# Design review: a nanobody against a TOBE domain

The starting design is a 123-residue nanobody (VHH) modelled against the strands and loops of a TOBE domain-containing protein from Streptosporangiaceae. Every structure and binding outcome here comes from prediction, and none is measured. Numbering is sequential along each chain, not by an antibody scheme.

Target: MNHLPGLVSGDRVTVLGQTLPVEGQAPDTAQADVLVRPEAVLVTPDAEGDGIVMVSSFRGSTARLRVRLGDGTEVLADVPGHDSARFAPGTAVRIGLVERPVLVSARSETGAAAAVPEPDVV

Starting design: QVQLVESGGGLVQAGGSLRLSCAASGRTSSISPMAWFRQAPGKEREFVAAVNKNGNEFYADSVKGRFTISRDNAKNTVFLQMNSLKPEDTAVYYCAAQVRGRSSDDPPPEYYWGQGTQVTVSS

In silico complex, binder last:
Amino acid sequence: MNHLPGLVSGDRVTVLGQTLPVEGQAPDTAQADVLVRPEAVLVTPDAEGDGIVMVSSFRGSTARLRVRLGDGTEVLADVPGHDSARFAPGTAVRIGLVERPVLVSARSETGAAAAVPEPDVV
Amino acid sequence: QVQLVESGGGLVQAGGSLRLSCAASGRTSSISPMAWFRQAPGKEREFVAAVNKNGNEFYADSVKGRFTISRDNAKNTVFLQMNSLKPEDTAVYYCAAQVRGRSSDDPPPEYYWGQGTQVTVSS
């Protein structure tokens, strides 16, 4: 599960430059964590894209990519296993999200969401 | 067409430093990321570092903190400063560049490769 920074406005959230409806009740705060499954991330090879593929892990019918964006954000994405050759490490990519409502949680500076997750869960 | 010429390889003792350069010529205005890869004997080519047009830097975990990539857009040149070199850094280092495709819709990236420059780190 990706936890991506987003800006909430009303019942919508802007994340990765894309504005999507919030699933369920939007939080009262403007800053939120947007929860996105790797299967809902769209990855396109693009020399002018903001991301670089850091790791490609073949999993059979899918390959899981770890993509780093220019701001240091890392995004997990699943692509079809037969496409994995297009996403070798070092490949520049453009990242998008499936156009669907997304779950958000309020960003907390001290709450339970601030419990430190292990960043290297593979 | 893009042509890439690497230089700066050589023999250095462990703990030492080298600076690699890669000069690009040809259709250089279309280059976005320039990158370094390396290939040790008997191993597959692996990604080392990249820098895009915006100056964002990307590093493989094995070199982060020791290597620094930089880019001189005016000279179409990318550099790799390699510090604290270890014997496992011994490899042929290849410069690579991705260019925009001519299609406006979902263009595939095209990598162009240099000839490689040998880096040997002795213990």

The binder's CDR1 lies against target A47, E48 and A92, while framework F47 and CDR2 cover a patch around target I52, M54 and G70. CDR3 runs along target P45, T91 and A92 and forms salt bridges with E48 and R94. Each replacement is made in the current lead, initially this design, and judged against it.

## 1. N56R

Binder N56, in CDR2, rests against target G70. Arginine here greatly weakens predicted affinity. It forms a salt bridge with target D50, but the binder's F58 and D106 lose target R68 and R94 respectively. Accommodating the long side chain may disturb the surrounding fit.

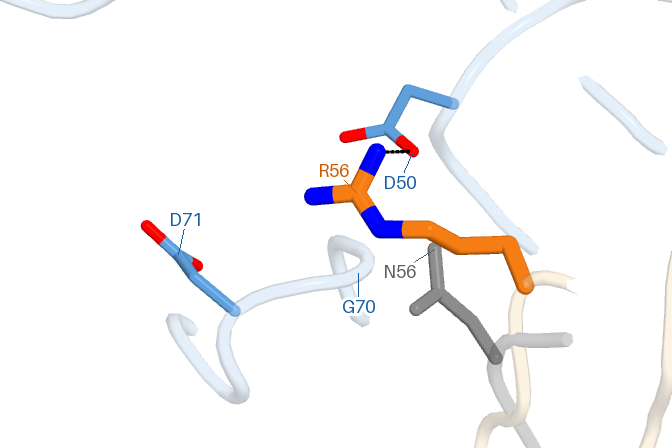
N56R near target D50, G70 and D71, with the old side chain gray, the new one orange and target residues blue. Here and below, any dashes link polar atoms that lie close in one sampled model; some don't hold up in repeat predictions, and the text doesn't count them.

## 2. Q98S

Binder Q98, in CDR3, contacts target T91 and A92 and hydrogen bonds to the A92 backbone. Given Q98S, predicted binding drops steeply. No reliable pose emerges, perhaps because serine is too short to reach that backbone.

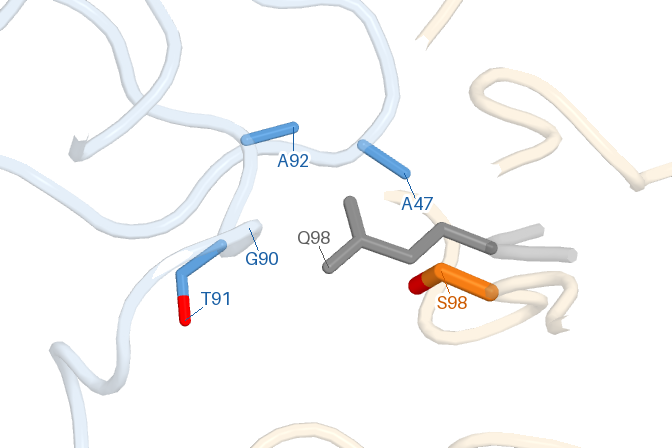
Q98S near target A47, G90, T91 and A92.

## 3. P109D

Binder P109, in CDR3, sits against target P45. With aspartate, the computed binding call is about the same. D109 hydrogen bonds to the backbone of target D46 and A47, while binder D106 loses its bridge to target R94. Gains and losses may cancel, and the lead keeps proline.

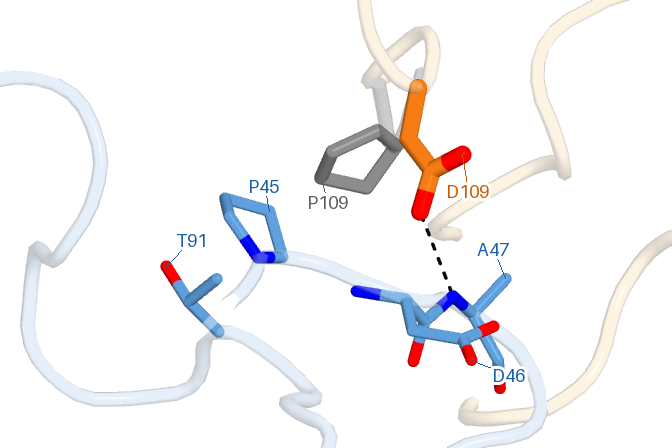
P109D near target P45, D46, A47 and T91.

## 4. P33L

Consider P33L, at a CDR1 position touching target A47 and A92. Predicted affinity is lowered. Leucine meets target I52 instead, and binder D106 again loses target R94. Compact proline probably fits better between the two alanines.

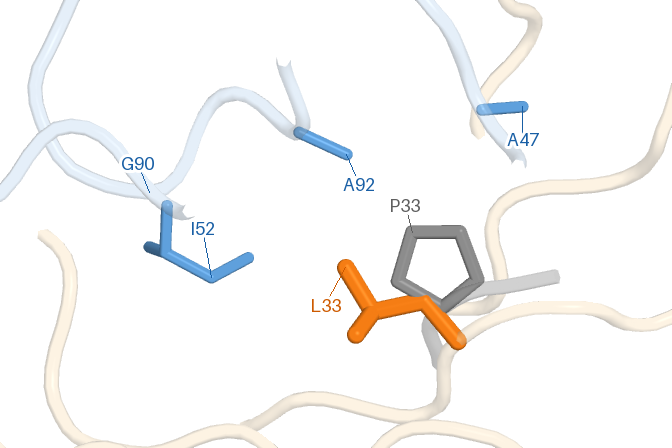
P33L near target A47, I52, G90 and A92.

## 5. F58L

Binder F58, in CDR2, spreads across target I52, R68, L69 and G70. Following F58L, the modelled complex is far less stable. Its pose is uncertain, suggesting that hydrophobicity cannot substitute for a broad, flat ring.

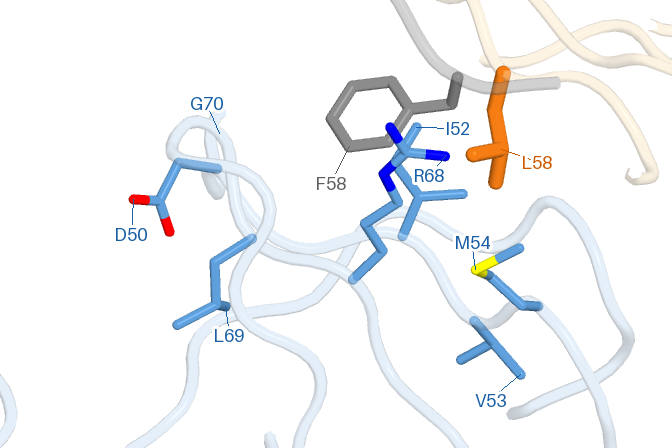
F58L near target I52, M54, R68, L69 and G70.

## 6. N56V/R100I

Binder N56 touches target G70, and R100, in CDR3, forms a salt bridge with target E48. The pair of replacements sharply weakens predicted affinity. The binder shifts, leaving V56 grazing G70 and I100 against target P45, D46, A47 and A92. Losing the charge pair may contribute, but the two effects cannot be separated.

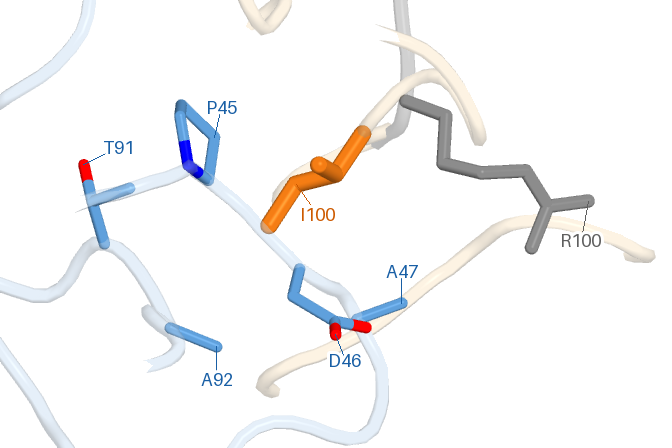
R100I near target P45, D46, A47 and A92, with the old binder laid onto the new pose.

## 7. S32G

Binder S32, in CDR1, touches target A47 and E48 and hydrogen bonds to the A47 backbone. Given S32G, predicted binding rises, and this becomes the current lead. Glycine only brushes A47, but neighbouring P33 now reaches target I52. Removing the side chain may let the loop settle more closely, outweighing the lost hydrogen bond.

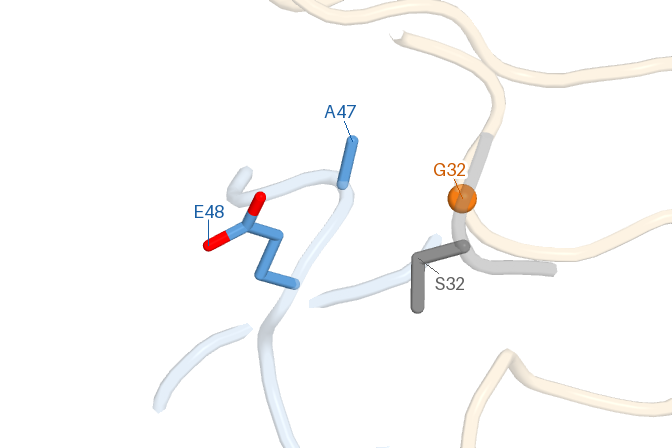
S32G near target A47 and E48.

## 8. Q98I

Binder Q98 now contacts target A47 and A92, still bonding to the A92 backbone. With isoleucine, the computed call is weaker binding. I98 retains only A47, and binder P33 loses target I52 and A92, although binder Y111 picks up a bond to the A92 backbone. Together with Q98S, this suggests a need for both reach and a polar tip.

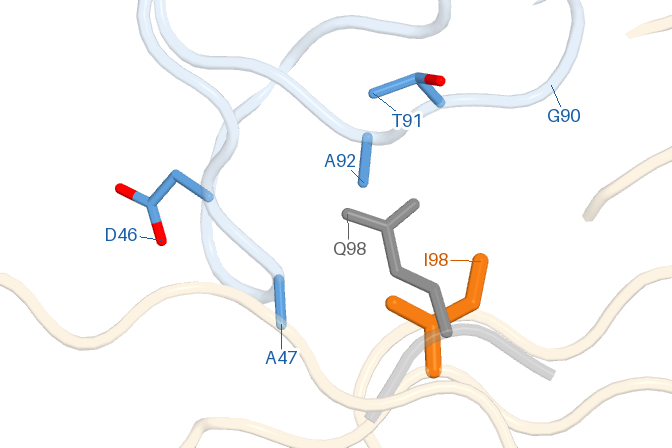
Q98I near target A47, G90, T91 and A92.

## 9. N56L

Consider N56L, again at the binder's contact with target G70. Predicted affinity is greatly lowered. Leucine touches target D50 and G70, and binder Y59 and D61 gain polar contacts with target R68. These additions do not explain the decline, though a nonpolar group may sit poorly beside the aspartate.

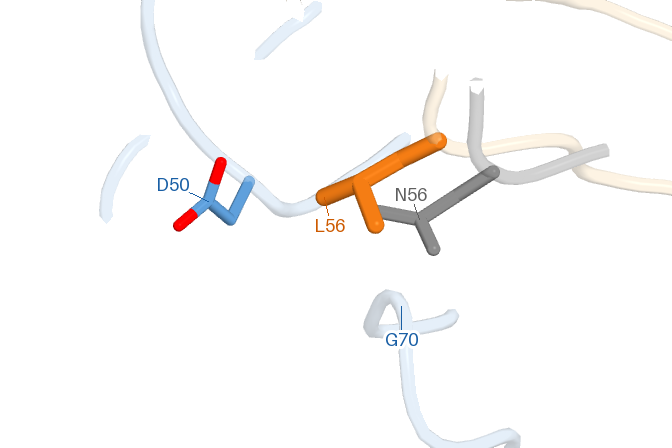
N56L near target D50 and G70.

## 10. N56F/F58S

Binder N56 meets target G70, while F58 covers target I52, M54, R68, L69 and G70. Following both replacements, the modelled complex is much less stable. No dependable pose is found. Either could be responsible, since both positions have already proved sensitive.

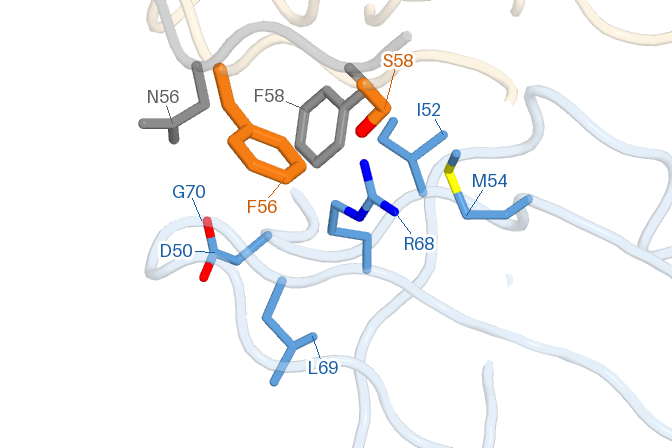
N56F/F58S near target D50, I52, M54, R68 and G70.

## 11. G32A/Y59F

Binder G32 brushes target A47, and Y59, in CDR2, lightly touches target M54 and R68. Together, the replacements weaken predicted affinity. A32 presses against A47 and F59 makes a backbone hydrogen bond with R68, but binder P33 loses target I52. A side chain at 32 may hold the loop away, although Y59F could also contribute.

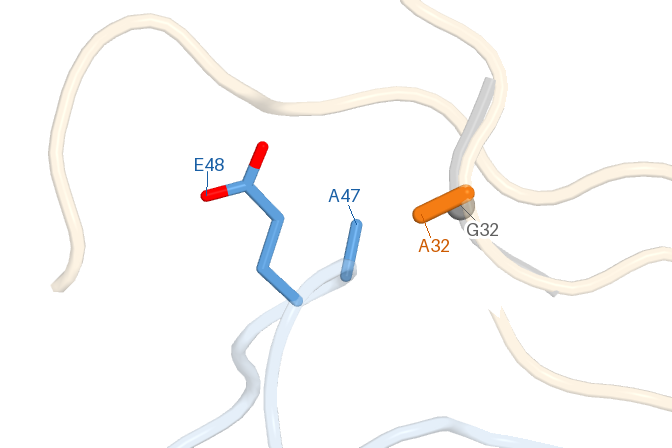
G32A near target A47 and E48.

## 12. N52G

Binder N52, in CDR2, has only marginal contact with target D50. Given N52G, predicted binding drops heavily, and the pose becomes uncertain. So faint a contact does not explain this; asparagine may help hold the loop's shape.

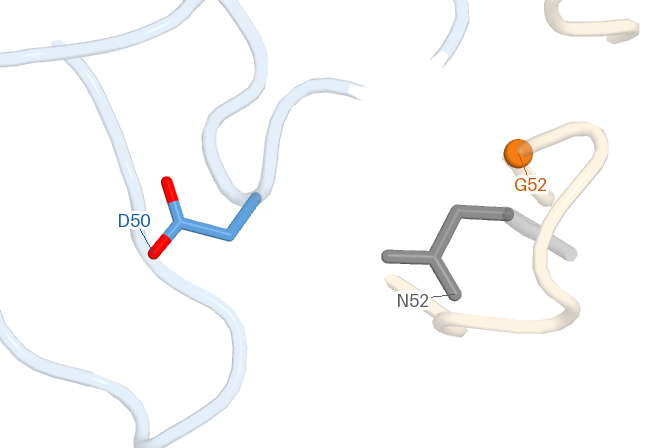
N52G near target D50.

## 13. R100M

In the current lead, binder R100 only skims target A47 and E48. With methionine, the computed call is much weaker binding. M100 lies against target P45, D46 and A47, much as isoleucine did. A positive charge probably suits this acidic loop better, even without a steady salt bridge.

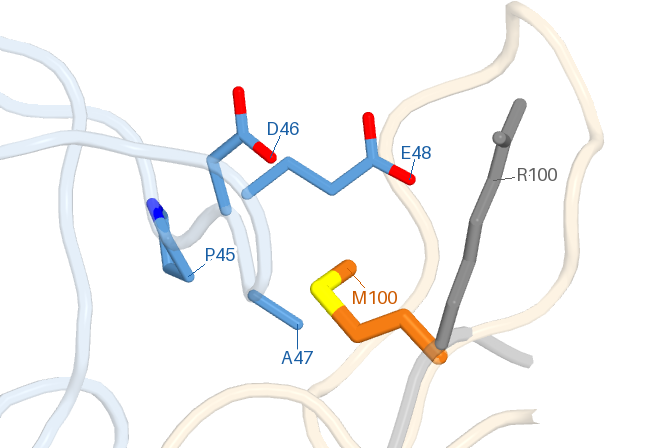
R100M near target P45, D46, A47 and E48.

## 14. Y59V/G101V

Consider Y59V/G101V, where binder Y59 grazes target M54 and R68 and G101, in CDR3, has no lasting target contact. Predicted affinity is raised, and both replacements are carried forward. Neither valine adds contact, but binder D61 and D106 gain salt bridges with target R68 and R86 respectively. The benefit may come through loop shape and cannot be assigned to either valine alone.

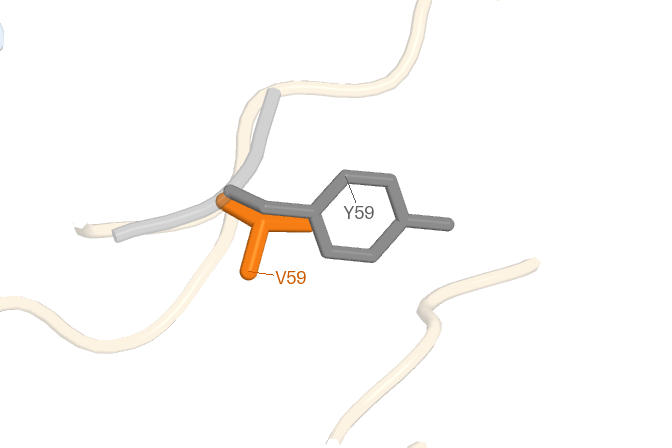
Y59V, with no target residue close enough to draw.

## 15. F58Y

Binder F58 still spans target I52, M54, R68, L69 and G70. Following F58Y, the modelled complex is about equally stable. Tyrosine loses L69 but hydrogen bonds to the backbone of target D50. The shared ring appears to be what counts, and the lead keeps phenylalanine.

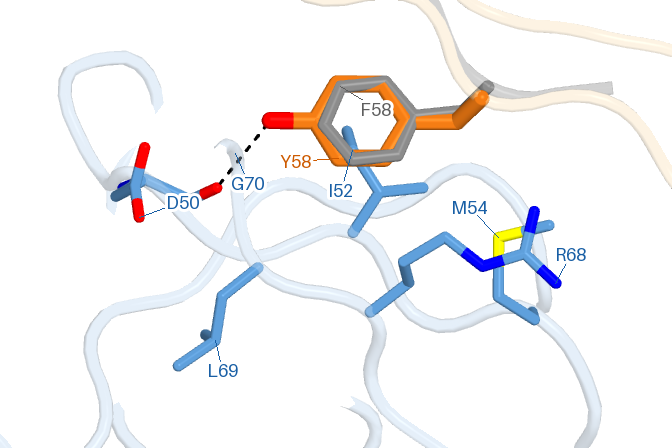
F58Y near target D50, I52, M54, R68, L69 and G70.

## 16. Y111W

Binder Y111, in CDR3, touches and hydrogen bonds to target T91. Tryptophan improves predicted affinity and joins the current lead. W111 gives up that bond but covers target G90 and T91. Binder Q98 gains a bond to the G90 backbone, and R100 closes on target E48, though D106 loses target R86. The larger ring probably seats CDR3 better against the backbone that glycine leaves exposed.

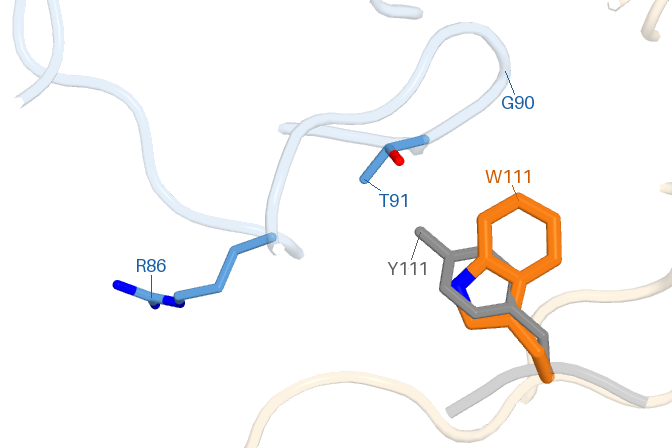
Y111W near target R86, G90 and T91.

## 17. F58M

Binder F58 continues to cover target I52, M54 and R68 through G70. Given F58M, predicted binding drops steeply. As with leucine, no trustworthy pose results, suggesting that a flexible chain cannot replace the aromatic face.

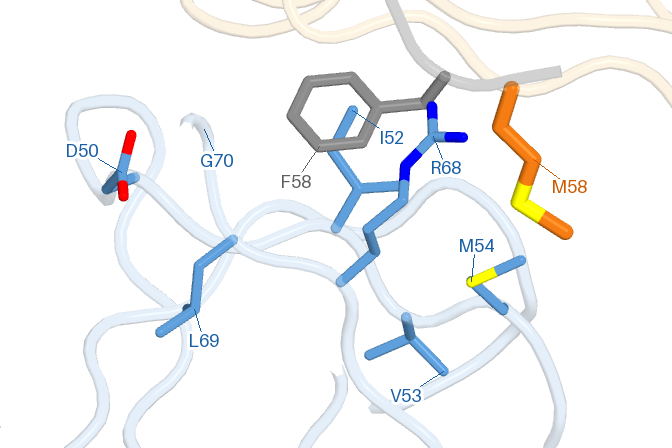
F58M near target I52, M54, R68, L69 and G70.

## The final design

The best design, from trial 16, carries S32G/Y59V/G101V/Y111W. It has a confidently modelled interface and is predicted to bind far better than the start.

Final design: QVQLVESGGGLVQAGGSLRLSCAASGRTSSIGPMAWFRQAPGKEREFVAAVNKNGNEFVADSVKGRFTISRDNAKNTVFLQMNSLKPEDTAVYYCAAQVRVRSSDDPPPEWYWGQGTQVTVSS

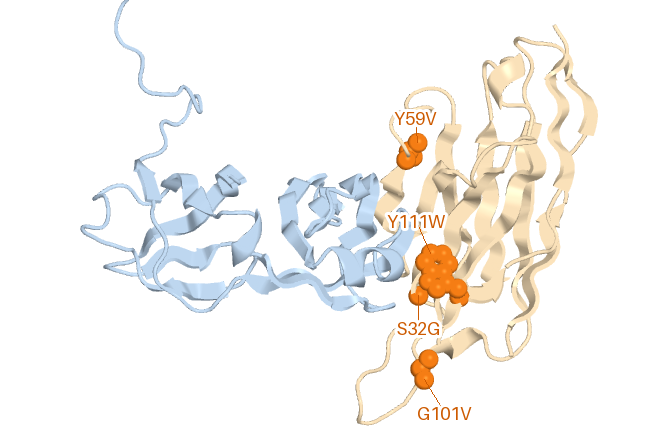
The final complex, with the target pale blue, the binder pale orange and side chains that differ from the start as orange spheres.

## What this target wants

The predictions favor an aromatic ring, phenylalanine or tyrosine, at binder position 58 over target I52, M54 and R68 through G70, with binder F47 alongside. At target G90 through A92, they favor glutamine at binder 98 for backbone hydrogen bonds and tryptophan at 111 for coverage. Around target A47 and E48, they favor glycine at binder 32, proline at 33 and positively charged arginine at 100.

Both CDR2 asparagines, N52 and N56, are worth keeping despite their sparse contacts. Binder 109 tolerates proline or aspartate, and the valines at 59 and 101 are supported only as a pair. The predictions disfavor nonaromatic residues at 58, short or nonpolar ones at 98, nonpolar ones at 100, and larger or nonpolar ones at 56. An added salt bridge or hydrogen bond does not by itself ensure better predicted binding.